The target was a DUF4442 domain-containing protein from a Bdellovibrionales bacterium.

Target sequence: MPFDPVSQTKHLSPKLRLPVLNTLLTIGIPFNKGLGLRLYEFTEKKVVVKSLPKRRRRNHVGGAHACALALLGEYPAGLLVAQQFPFSDYRIIIGELKVEYEKQGRGILFSEVEAPASWPDFDEQSDDLWIPLKTTIYNEKREIVARVETRWQIKPWSKVRKKPS

Starting minibinder sequence: SNRELVERGIRALERDFEERFRRVEARVRRLGRELGVSPEEVDRVLRRIKRGFDAELEAAIRRLRELAERYS

Backbone model:
């Protein structure tokens, strides 16, 4: 079974679900270490990630690095997808990441994504599914810092190309 | 021999997963204390997490053995 912390924590008590999920993600994704990422809201309809202004996040002028903002945008989107399409059942790969930077990201930042009104289904003619998501990054004053668009390729593991032989 | 290489690889995987679980365990026990969650509930949570780690390890071992078989 692949790494699937969302499924592992789905039925935990309300007090523990988010802190335990955050722990599993922090230890399980070393690239994200030191960026102060914390799940703030995590429902089937909405994911919000809080980003603390850690030193590792800083650019050369004291704001959030452009790549840290990109990561902050894709992180909640990937988790939202993982609630609908568990990692244990699907290979989920980000295929496109677009960021429009509107102002410097200072202080605590929030990255928010909402589920689409309906999730698309696999059709009879395709082995994969593509899902576009829009994420907004804003500061404590609720000013937009960046707008992030992602596209996610979803493929059941049974349809993933076999290993070379 | 391929058998010796595979066995060393399996032991390395086991050590890596054990170390990762110990780090998770320490933090989850700290969270339980800080949030006022009973030790019994924390133990249940950790047993569930451990089952996930064990399943992930079993899959990694299976993949290692499959690769060794194909290149022997």
């Amino acid at each position: 079974m692949p790494f699937d912390p969302v499924s592992q924590t789905k039925h935990l008590s309300p007090k523990l679900r988010l802190p335990v999920l955050n722990t599993l993600l922090t230890i399980g994704i070393p690239f994200n270490k030191g960026l102060g990422l914390r799940l703030y809201e995590f429902t089937e309809k909405k994911v919000v990630v809080k980003s603390l202004p850690k030193r590792r996040r800083r650019n050369h002028v004291g704001g959030a690095h452009a790549c840290a903002l990109a990561l902050l945008g894709e992180y909640p989107a990937g988790l939202l997808v993982a609630q609908q399409f568990p990692f244990s059942d699907y290979r989920i790969i980000i295929g496109e990441l677009k960021v429009e930077y509107e102002k410097q990201g200072r202080g605590i930042l929030f990255s928010e994504v909402e589920a689409p009104a309906s999730w698309p289904d696999f059709d009879e003619q395709s082995d994969d599914l593509w899902i576009p998501l829009k994420t907004t990054i804003y500061n404590e004053k609720r000013e937009i810092v960046a707008r992030v668009e992602t596209r996610w390729q979803i493929k059941p593991w049974s349809k993933v190309r076999k290993k070379p032989s | 021999s391929n058998r010796e290489l595979v066995e060393r690889g399996i032991r390395a995987l086991e050590r890596d997963f054990e170390e990762r679980f110990r780090r998770v365990e320490a933090r989850v026990r700290r969270l339980g204390r800080e949030l006022g969650v009973s030790p019994e509930e924390v133990d249940r949570v950790l047993r569930r997490i451990k089952r996930g780690f064990d399943a992930e390890l079993e899959a990694a071992i299976r993949r290692l053995r499959e690769l060794a078989e194909r290149y022997s």

All structures and binding outcomes described here were computed rather than measured.

## Candidate 1

Our calculations indicated that the binder substitutions Arg20Leu/Val37Ile/Ile49Val strongly disfavored complex formation. In the starting binder, Val37 rested against target Leu16, Arg20 grazed target Ile27, and Ile49 lay at the edge of contact with target Gln8, Val20 and Leu24. The variant could not be placed reliably, and no single substitution could be blamed. The starting design remained the current lead.

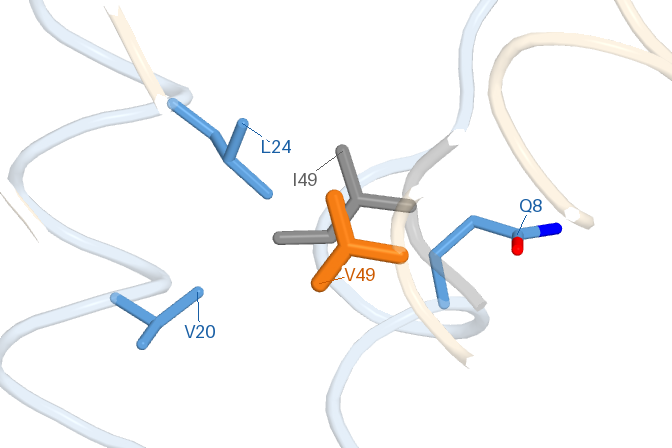
Ile49Val beside target Gln8, Val20 and Leu24, with the old side chain gray, the new one orange and target residues blue. The close-ups each come from a single predicted structure, whose polar contacts are dashed; some don't hold up in repeat predictions, and the text doesn't count them.

## Candidate 2

With Glu56Ala, the modelled complex seemed more tightly bound. Alanine kept the glutamate's contact with target Phe3, while binder Phe53 settled against the same residue and binder Ile49 against target Leu24. Binder Ala55 drew back from target Met1. Removing a charge beside the aromatic ring may have let the nonpolar surfaces fit more closely. This candidate became the current lead.

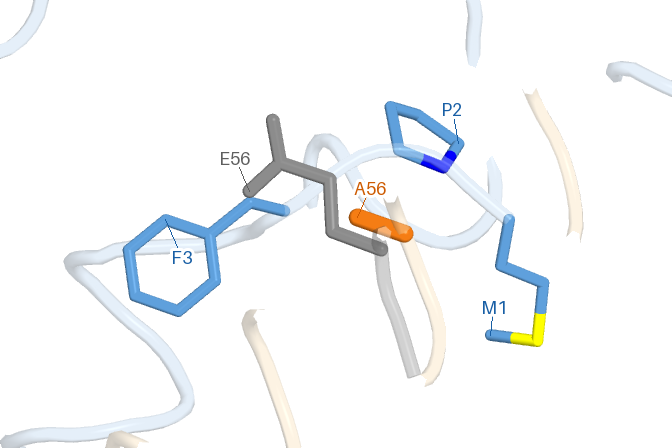
Glu56Ala beside target Met1, Pro2 and Phe3.

## Candidate 3

With Val24Glu/Phe53Ile/Ala56Gln applied, predicted binding was greatly reduced, and no dependable complex emerged. Binder Val24 had lain against target Leu24 and Ile27, and binder Phe53 and Ala56 against target Phe3. A carboxylate facing aliphatic side chains was probably costly, although the changes around the ring could also have contributed.

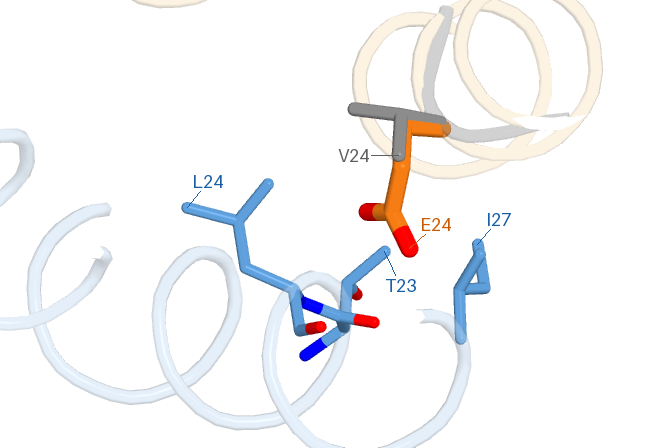
Val24Glu laid onto the earlier pose, with target Thr23, Leu24 and Ile27.

## Candidate 4

The Leu35Tyr/Glu41Gln/Ile49Val variant was predicted to be far less able to bind, and its position was uncertain. In the current lead, the Leu35 backbone hydrogen-bonded to target Lys15, Glu41 hydrogen-bonded to target Ser13 and met target Leu16, and Ile49 bridged target Phe3 and Leu24. Valine may have been too short for that bridge, but its effect was not isolated.

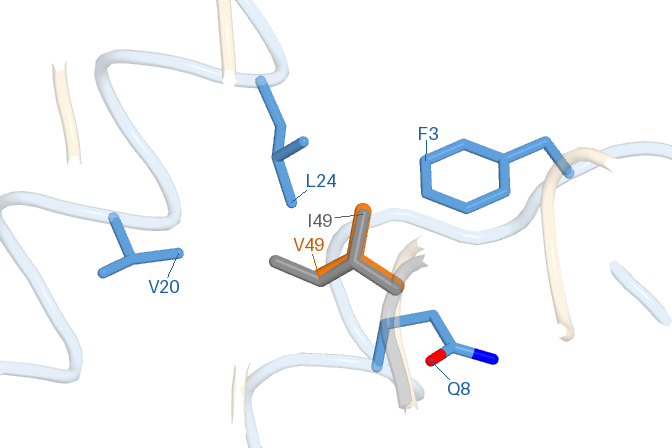
Ile49Val laid onto the earlier pose, with target Phe3, Gln8, Val20 and Leu24.

## Candidate 5

Our calculations indicated that Ala55Arg was roughly neutral toward complex formation. Either side chain only brushed target Met1, suggesting a position on the rim with room to spare. Elsewhere, binder Arg63 came near the similarly charged target Arg161. The substitution was not kept.

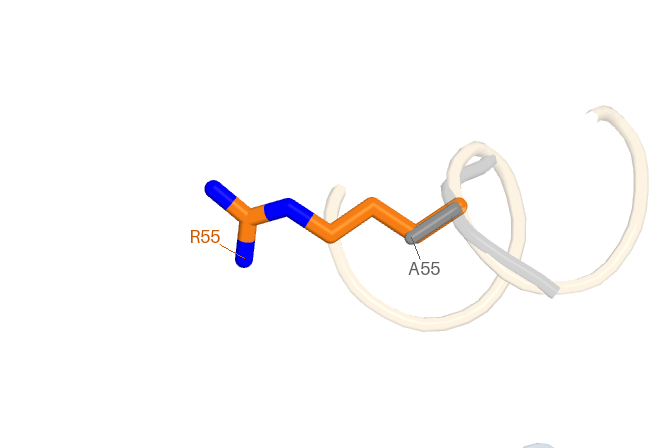
Ala55Arg, with no target residue near enough to be drawn.

## Candidate 6

With Phe53Gly, the modelled complex seemed far more loosely bound and lacked a well-defined arrangement. Binder Phe53 had leaned against target Phe3. Glycine removed that aromatic surface and is also a poor helix former, so the loss could have reflected both a gap at the interface and a less stable second helix.

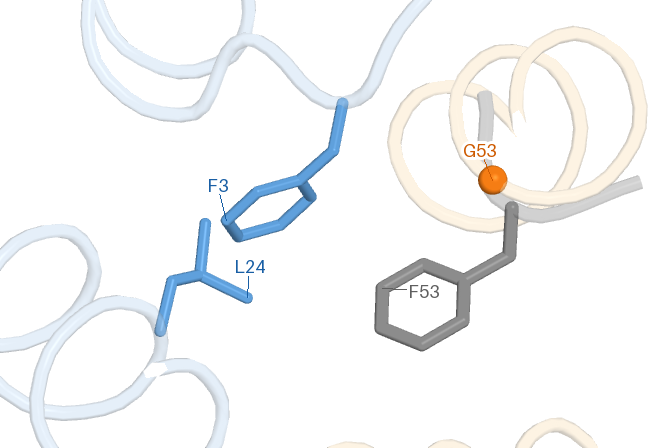
Phe53Gly beside target Phe3 and Leu24.

## Candidate 7

With Val45Met applied, expected binding fell sharply. Binder Val45 had fitted against target Leu12. Methionine is also nonpolar, but it is longer and more flexible, and the site may have had room only for a compact group. No trustworthy model of the bound variant was obtained to confirm this.

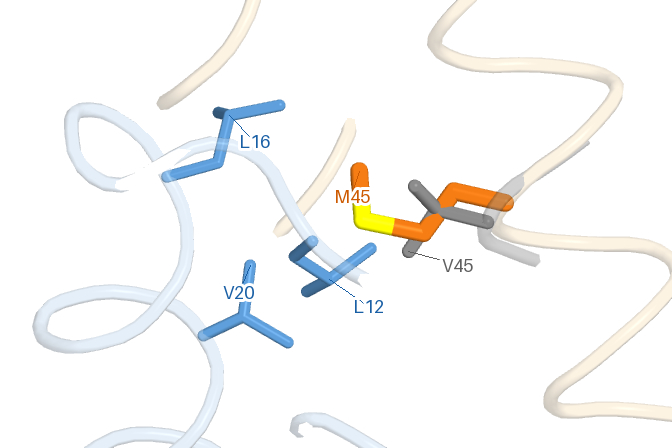
Val45Met beside target Leu12, Leu16 and Val20.

## Candidate 8

Arg48Asn/Gly52Val/Ala56Thr was predicted to leave the binder much less able to bind, with no settled orientation. Binder Arg48 had hydrogen-bonded to the backbone of target Gln8, binder Gly52 had skimmed target Phe3 and Gln8, and binder Ala56 had met target Phe3. Asparagine may have fallen short of the backbone, or the β-branched replacements may have crowded the ring.

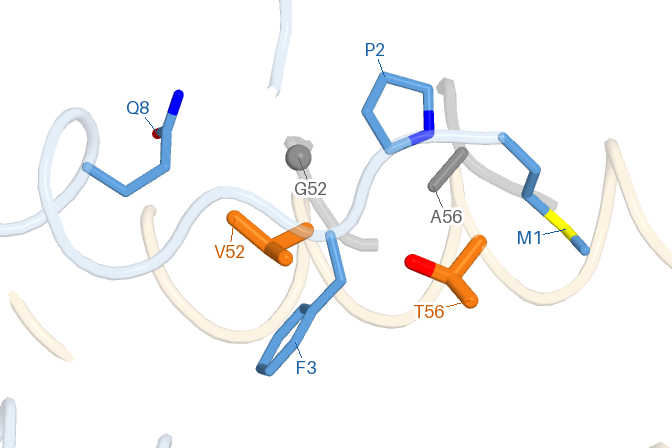
Gly52Val and Ala56Thr beside target Met1, Pro2, Phe3 and Gln8.

## Candidate 9

Our calculations indicated that Ile49Thr heavily disfavored complex formation, leaving the binding mode unresolved. Threonine retained the branching of isoleucine but was smaller and carried a hydroxyl. It probably made a poor partner for target Phe3 and Leu24, whose side chains had contacted the isoleucine and could offer no conventional hydrogen bond.

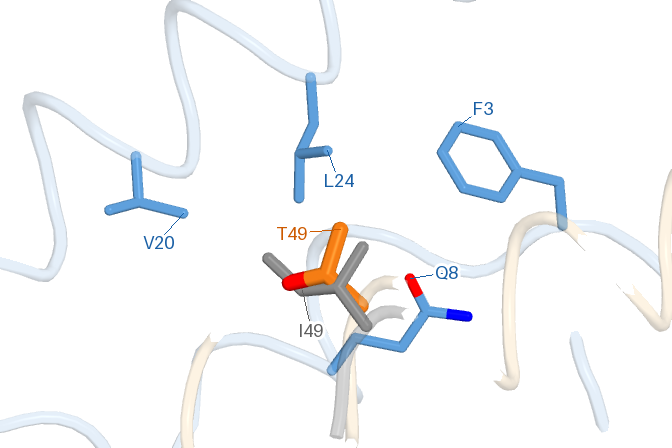
Ile49Thr beside target Phe3, Gln8, Val20 and Leu24.

## Candidate 10

With Val28Ala, the predicted association seemed much looser, and the binder had no reliable placement. Binder Val28 had reached from the first helix to target Val20. Trimming it to a methyl group likely left a hollow, illustrating how much a modest hydrophobic contact can matter.

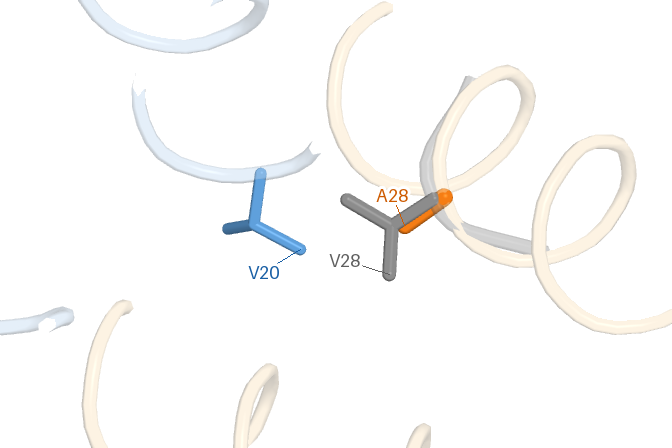
Val28Ala laid onto the earlier pose, with target Val20.

## Candidate 11

With Val24Leu applied, computed binding was severely reduced, and no convincing complex formed. Binder Val24 had nestled against target Leu24 and Ile27. Because leucine preserved the nonpolar character, shape was the likelier cause: its extra length may have held the first helix away from the target.

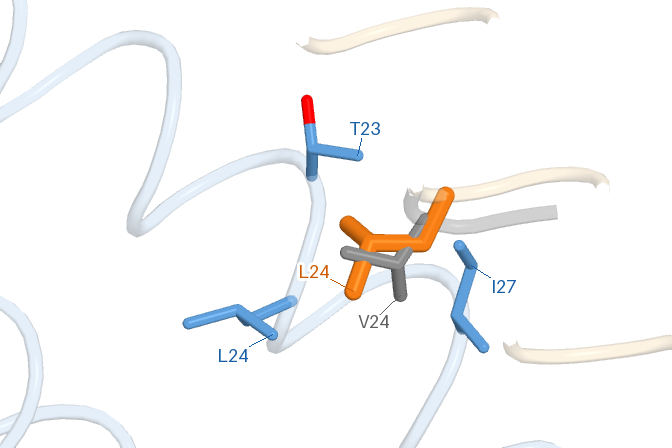
Val24Leu beside target Thr23, Leu24 and Ile27.

## Candidate 12

The Arg20Lys/Val37Ala/Ala59Ser variant was predicted to be better able to bind. Binder Lys20 preserved contact with target Ile27, and Ala37 in the binder's loop stayed against target Leu16 while giving up target Lys15. Binder Ser59 hydrogen-bonded to the backbone of target Met1, a residue the alanine had scarcely reached, and binder Leu35 gained contact with target Pro19. The new bond or a closer fit near the loop could have helped. All three substitutions passed into the current lead.

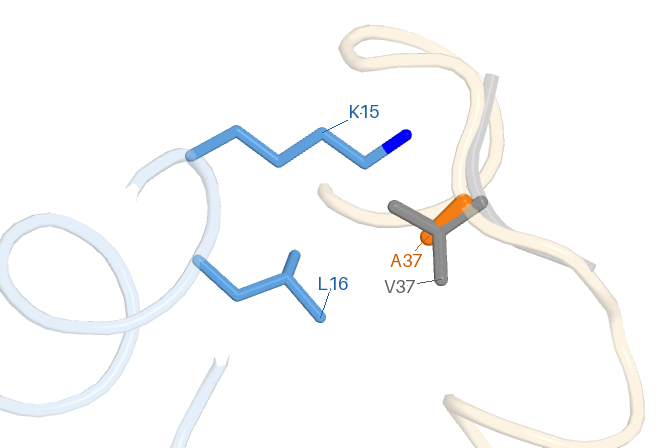
Val37Ala beside target Lys15 and Leu16.

## Candidate 13

Our calculations indicated that Lys20Tyr disfavored complex formation. Tyrosine retained the contact with target Ile27, reached target Gly28 and hydrogen-bonded to the backbone of target Leu24. However, packing was lost between binder Leu31 and target Val20, and between binder Arg48 and target Gln8. Accommodating the ring may have shifted the binder, trading a local gain for distant losses. Lysine was retained.

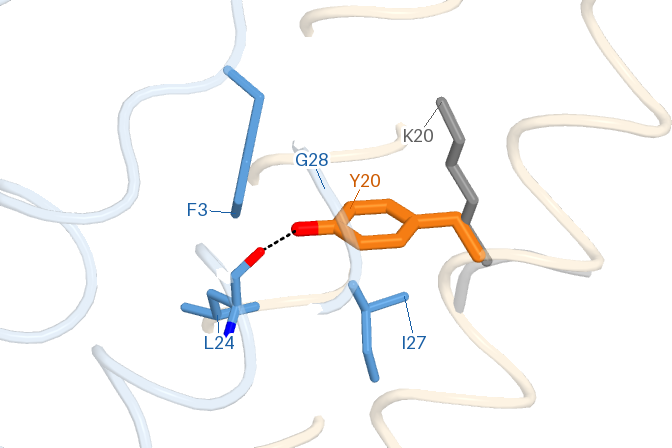
Lys20Tyr beside target Phe3, Leu24, Ile27 and Gly28.

## Candidate 14

With Val24Leu/Arg27Leu/Gly36Gln, the modelled complex seemed far more weakly held, and its geometry was uncertain. In the current lead, Val24 met target Leu24 and Ile27, Arg27 lay along target Thr23, and the Gly36 backbone hydrogen-bonded to target Lys15. Val24Leu had already been damaging alone and may have sufficed here, so little could be inferred about its companions.

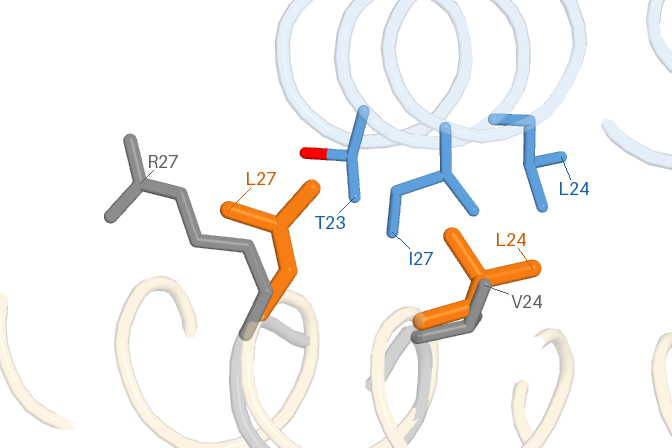
Val24Leu and Arg27Leu laid onto the earlier pose, with target Thr23, Leu24 and Ile27.

## Candidate 15

With Ala55Arg applied to the current lead, predicted binding was essentially maintained. Alanine had made glancing contact with target Met1, and arginine merely extended this to target Gln8. The position again appeared peripheral, and the substitution was not carried forward.

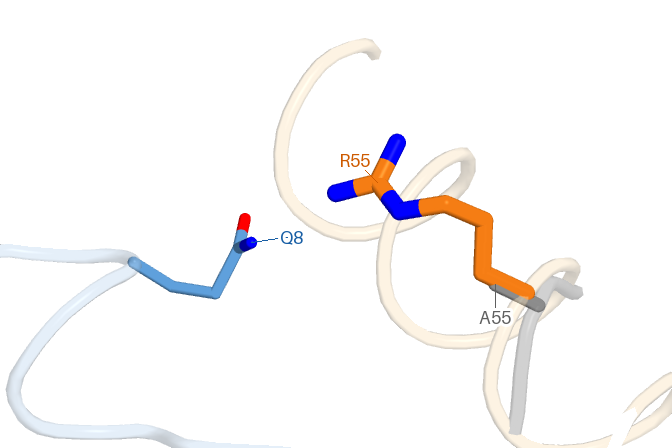
Ala55Arg beside target Gln8.

## Candidate 16

Asn2Ile/Ile49Leu/Arg63Glu was predicted to improve the binder's hold on the target. Binder Arg63 had lacked a steady partner, whereas Glu63 lay against target Arg161 and formed a salt bridge with it. Binder Leu49 kept contact with target Leu24 but not target Phe3, binder Arg48 lost its packing against target Gln8, and binder position 2 made no lasting contact in either form. Charge pairing was the most plausible benefit, although it was not tested alone. This candidate became the current lead.

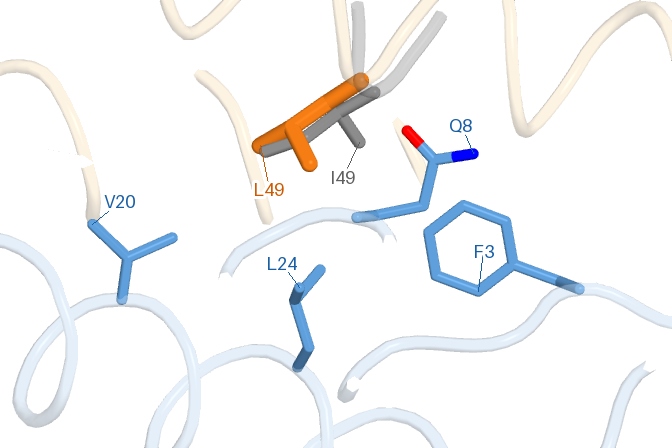
Ile49Leu beside target Phe3, Gln8, Val20 and Leu24.

## Candidate 17

Our calculations indicated that Gly36Leu/Leu49Lys/Gly52Ala strongly disfavored association, giving no credible bound structure. Binder Leu49 had rested on target Leu24, where a lysine charge would probably be costly to bury. Replacing binder Gly36 might also have strained the loop whose backbone bonded to target Lys15. Binder Gly52 had only grazed target Phe3 and Gln8.

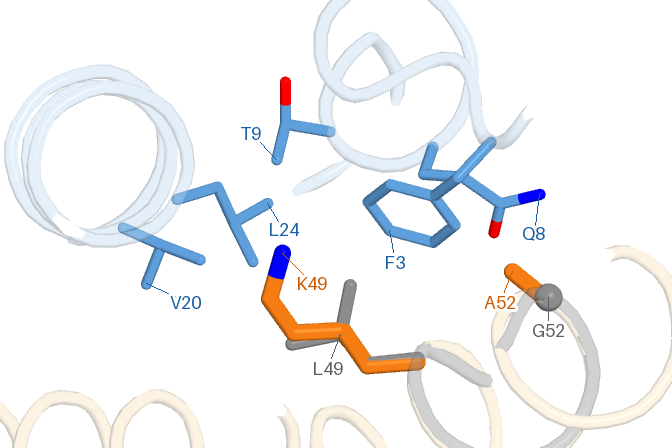
Leu49Lys and Gly52Ala laid onto the earlier pose, with target Phe3, Gln8, Thr9, Val20 and Leu24.

## Candidate 18

With Leu31Ile/Arg48His/Gly52Ala, the modelled complex seemed about as tightly bound. Binder Ile31 kept contact with target Pro19 but lost target Val20. Binder His48 preserved the bond to the backbone of target Gln8 and added hydrogen bonding and packing with that residue, while binder Ala52 fitted against target Phe3 and Gln8. Gains and losses may have cancelled, and the current lead was unchanged. The tolerance of Gly52Ala here suggested that it had not driven the preceding loss.

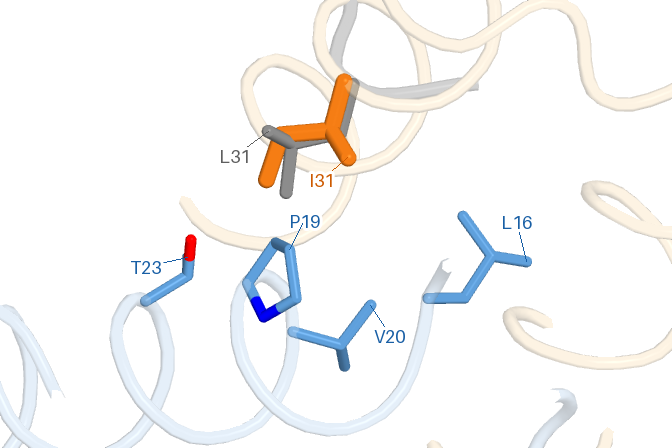
Leu31Ile beside target Leu16, Pro19, Val20 and Thr23.

## Candidate 19

The Val28Ala/Leu31Met/Ala37Glu variant was predicted to be far less able to bind and could not be positioned with confidence. Binder Val28 had contacted target Val20, binder Leu31 target Pro19 and Val20, and binder Ala37 target Leu16. Val28Ala, harmful alone earlier, could have explained the result, perhaps aggravated by a charge beside target Leu16.

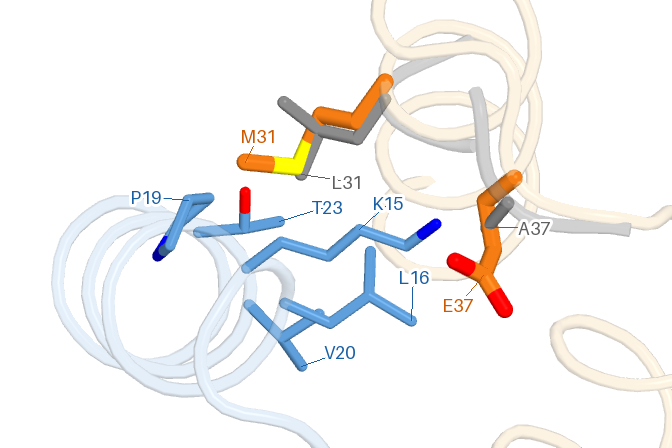
Leu31Met and Ala37Glu laid onto the earlier pose, with target Lys15, Leu16, Pro19, Val20 and Thr23.

## What the predictions favored

The best design was candidate 16, which carried Asn2Ile/Arg20Lys/Val37Ala/Ile49Leu/Glu56Ala/Ala59Ser/Arg63Glu. Its interface was modelled with confidence, and its predicted binding was far better than that of the starting design.

Final sequence: SIRELVERGIRALERDFEEKFRRVEARVRRLGRELGASPEEVDRVLRRLKRGFDAALESAIRELRELAERYS

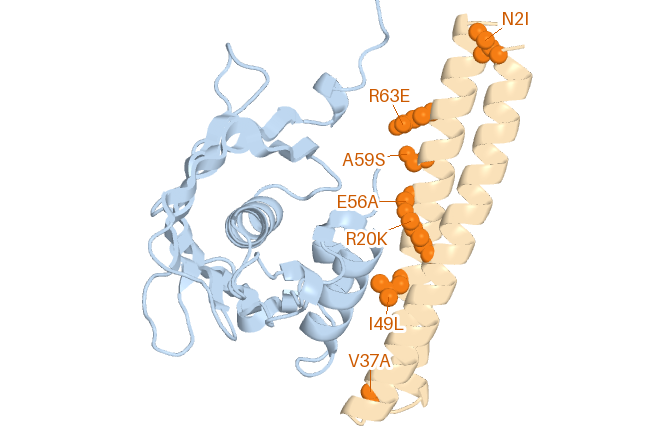
The final complex, with the target pale blue, the binder pale orange and side chains that differ from the start as orange spheres.

The predictions favored a closely fitted nonpolar core. Binder Val24 and Leu49 met target Leu24, binder Val28 and Leu31 met target Val20, binder Val45 met target Leu12, and binder Phe53 and Ala56 met target Phe3. Size appeared to matter alongside hydrophobicity: valine suited binder positions 24, 28 and 45, leucine or isoleucine suited 49, and an aromatic ring suited 53. Alanine in place of glutamate at 56 was the only improvement traced to a single substitution.

Around this core, the favored binder placed Lys20, Arg23 and Arg27 against target Ile27 and a small Ala37 against target Leu16. Hydrogen bonds joined the binder's Gly36 backbone to target Lys15, its Glu41 to target Ser13, and its Arg48 and Ser59 to the backbones of target Gln8 and Met1, respectively. Its Glu63 paired with target Arg161, although this acid, like Ser59, arrived with other changes.

The predictions argued against lengthening the binder's valines at 24 and 45, trimming 28, stripping the ring from 53, making 49 polar or placing tyrosine at 20. Charge appeared best kept to the rim, where arginine at binder position 55 was tolerated but brought no predicted gain.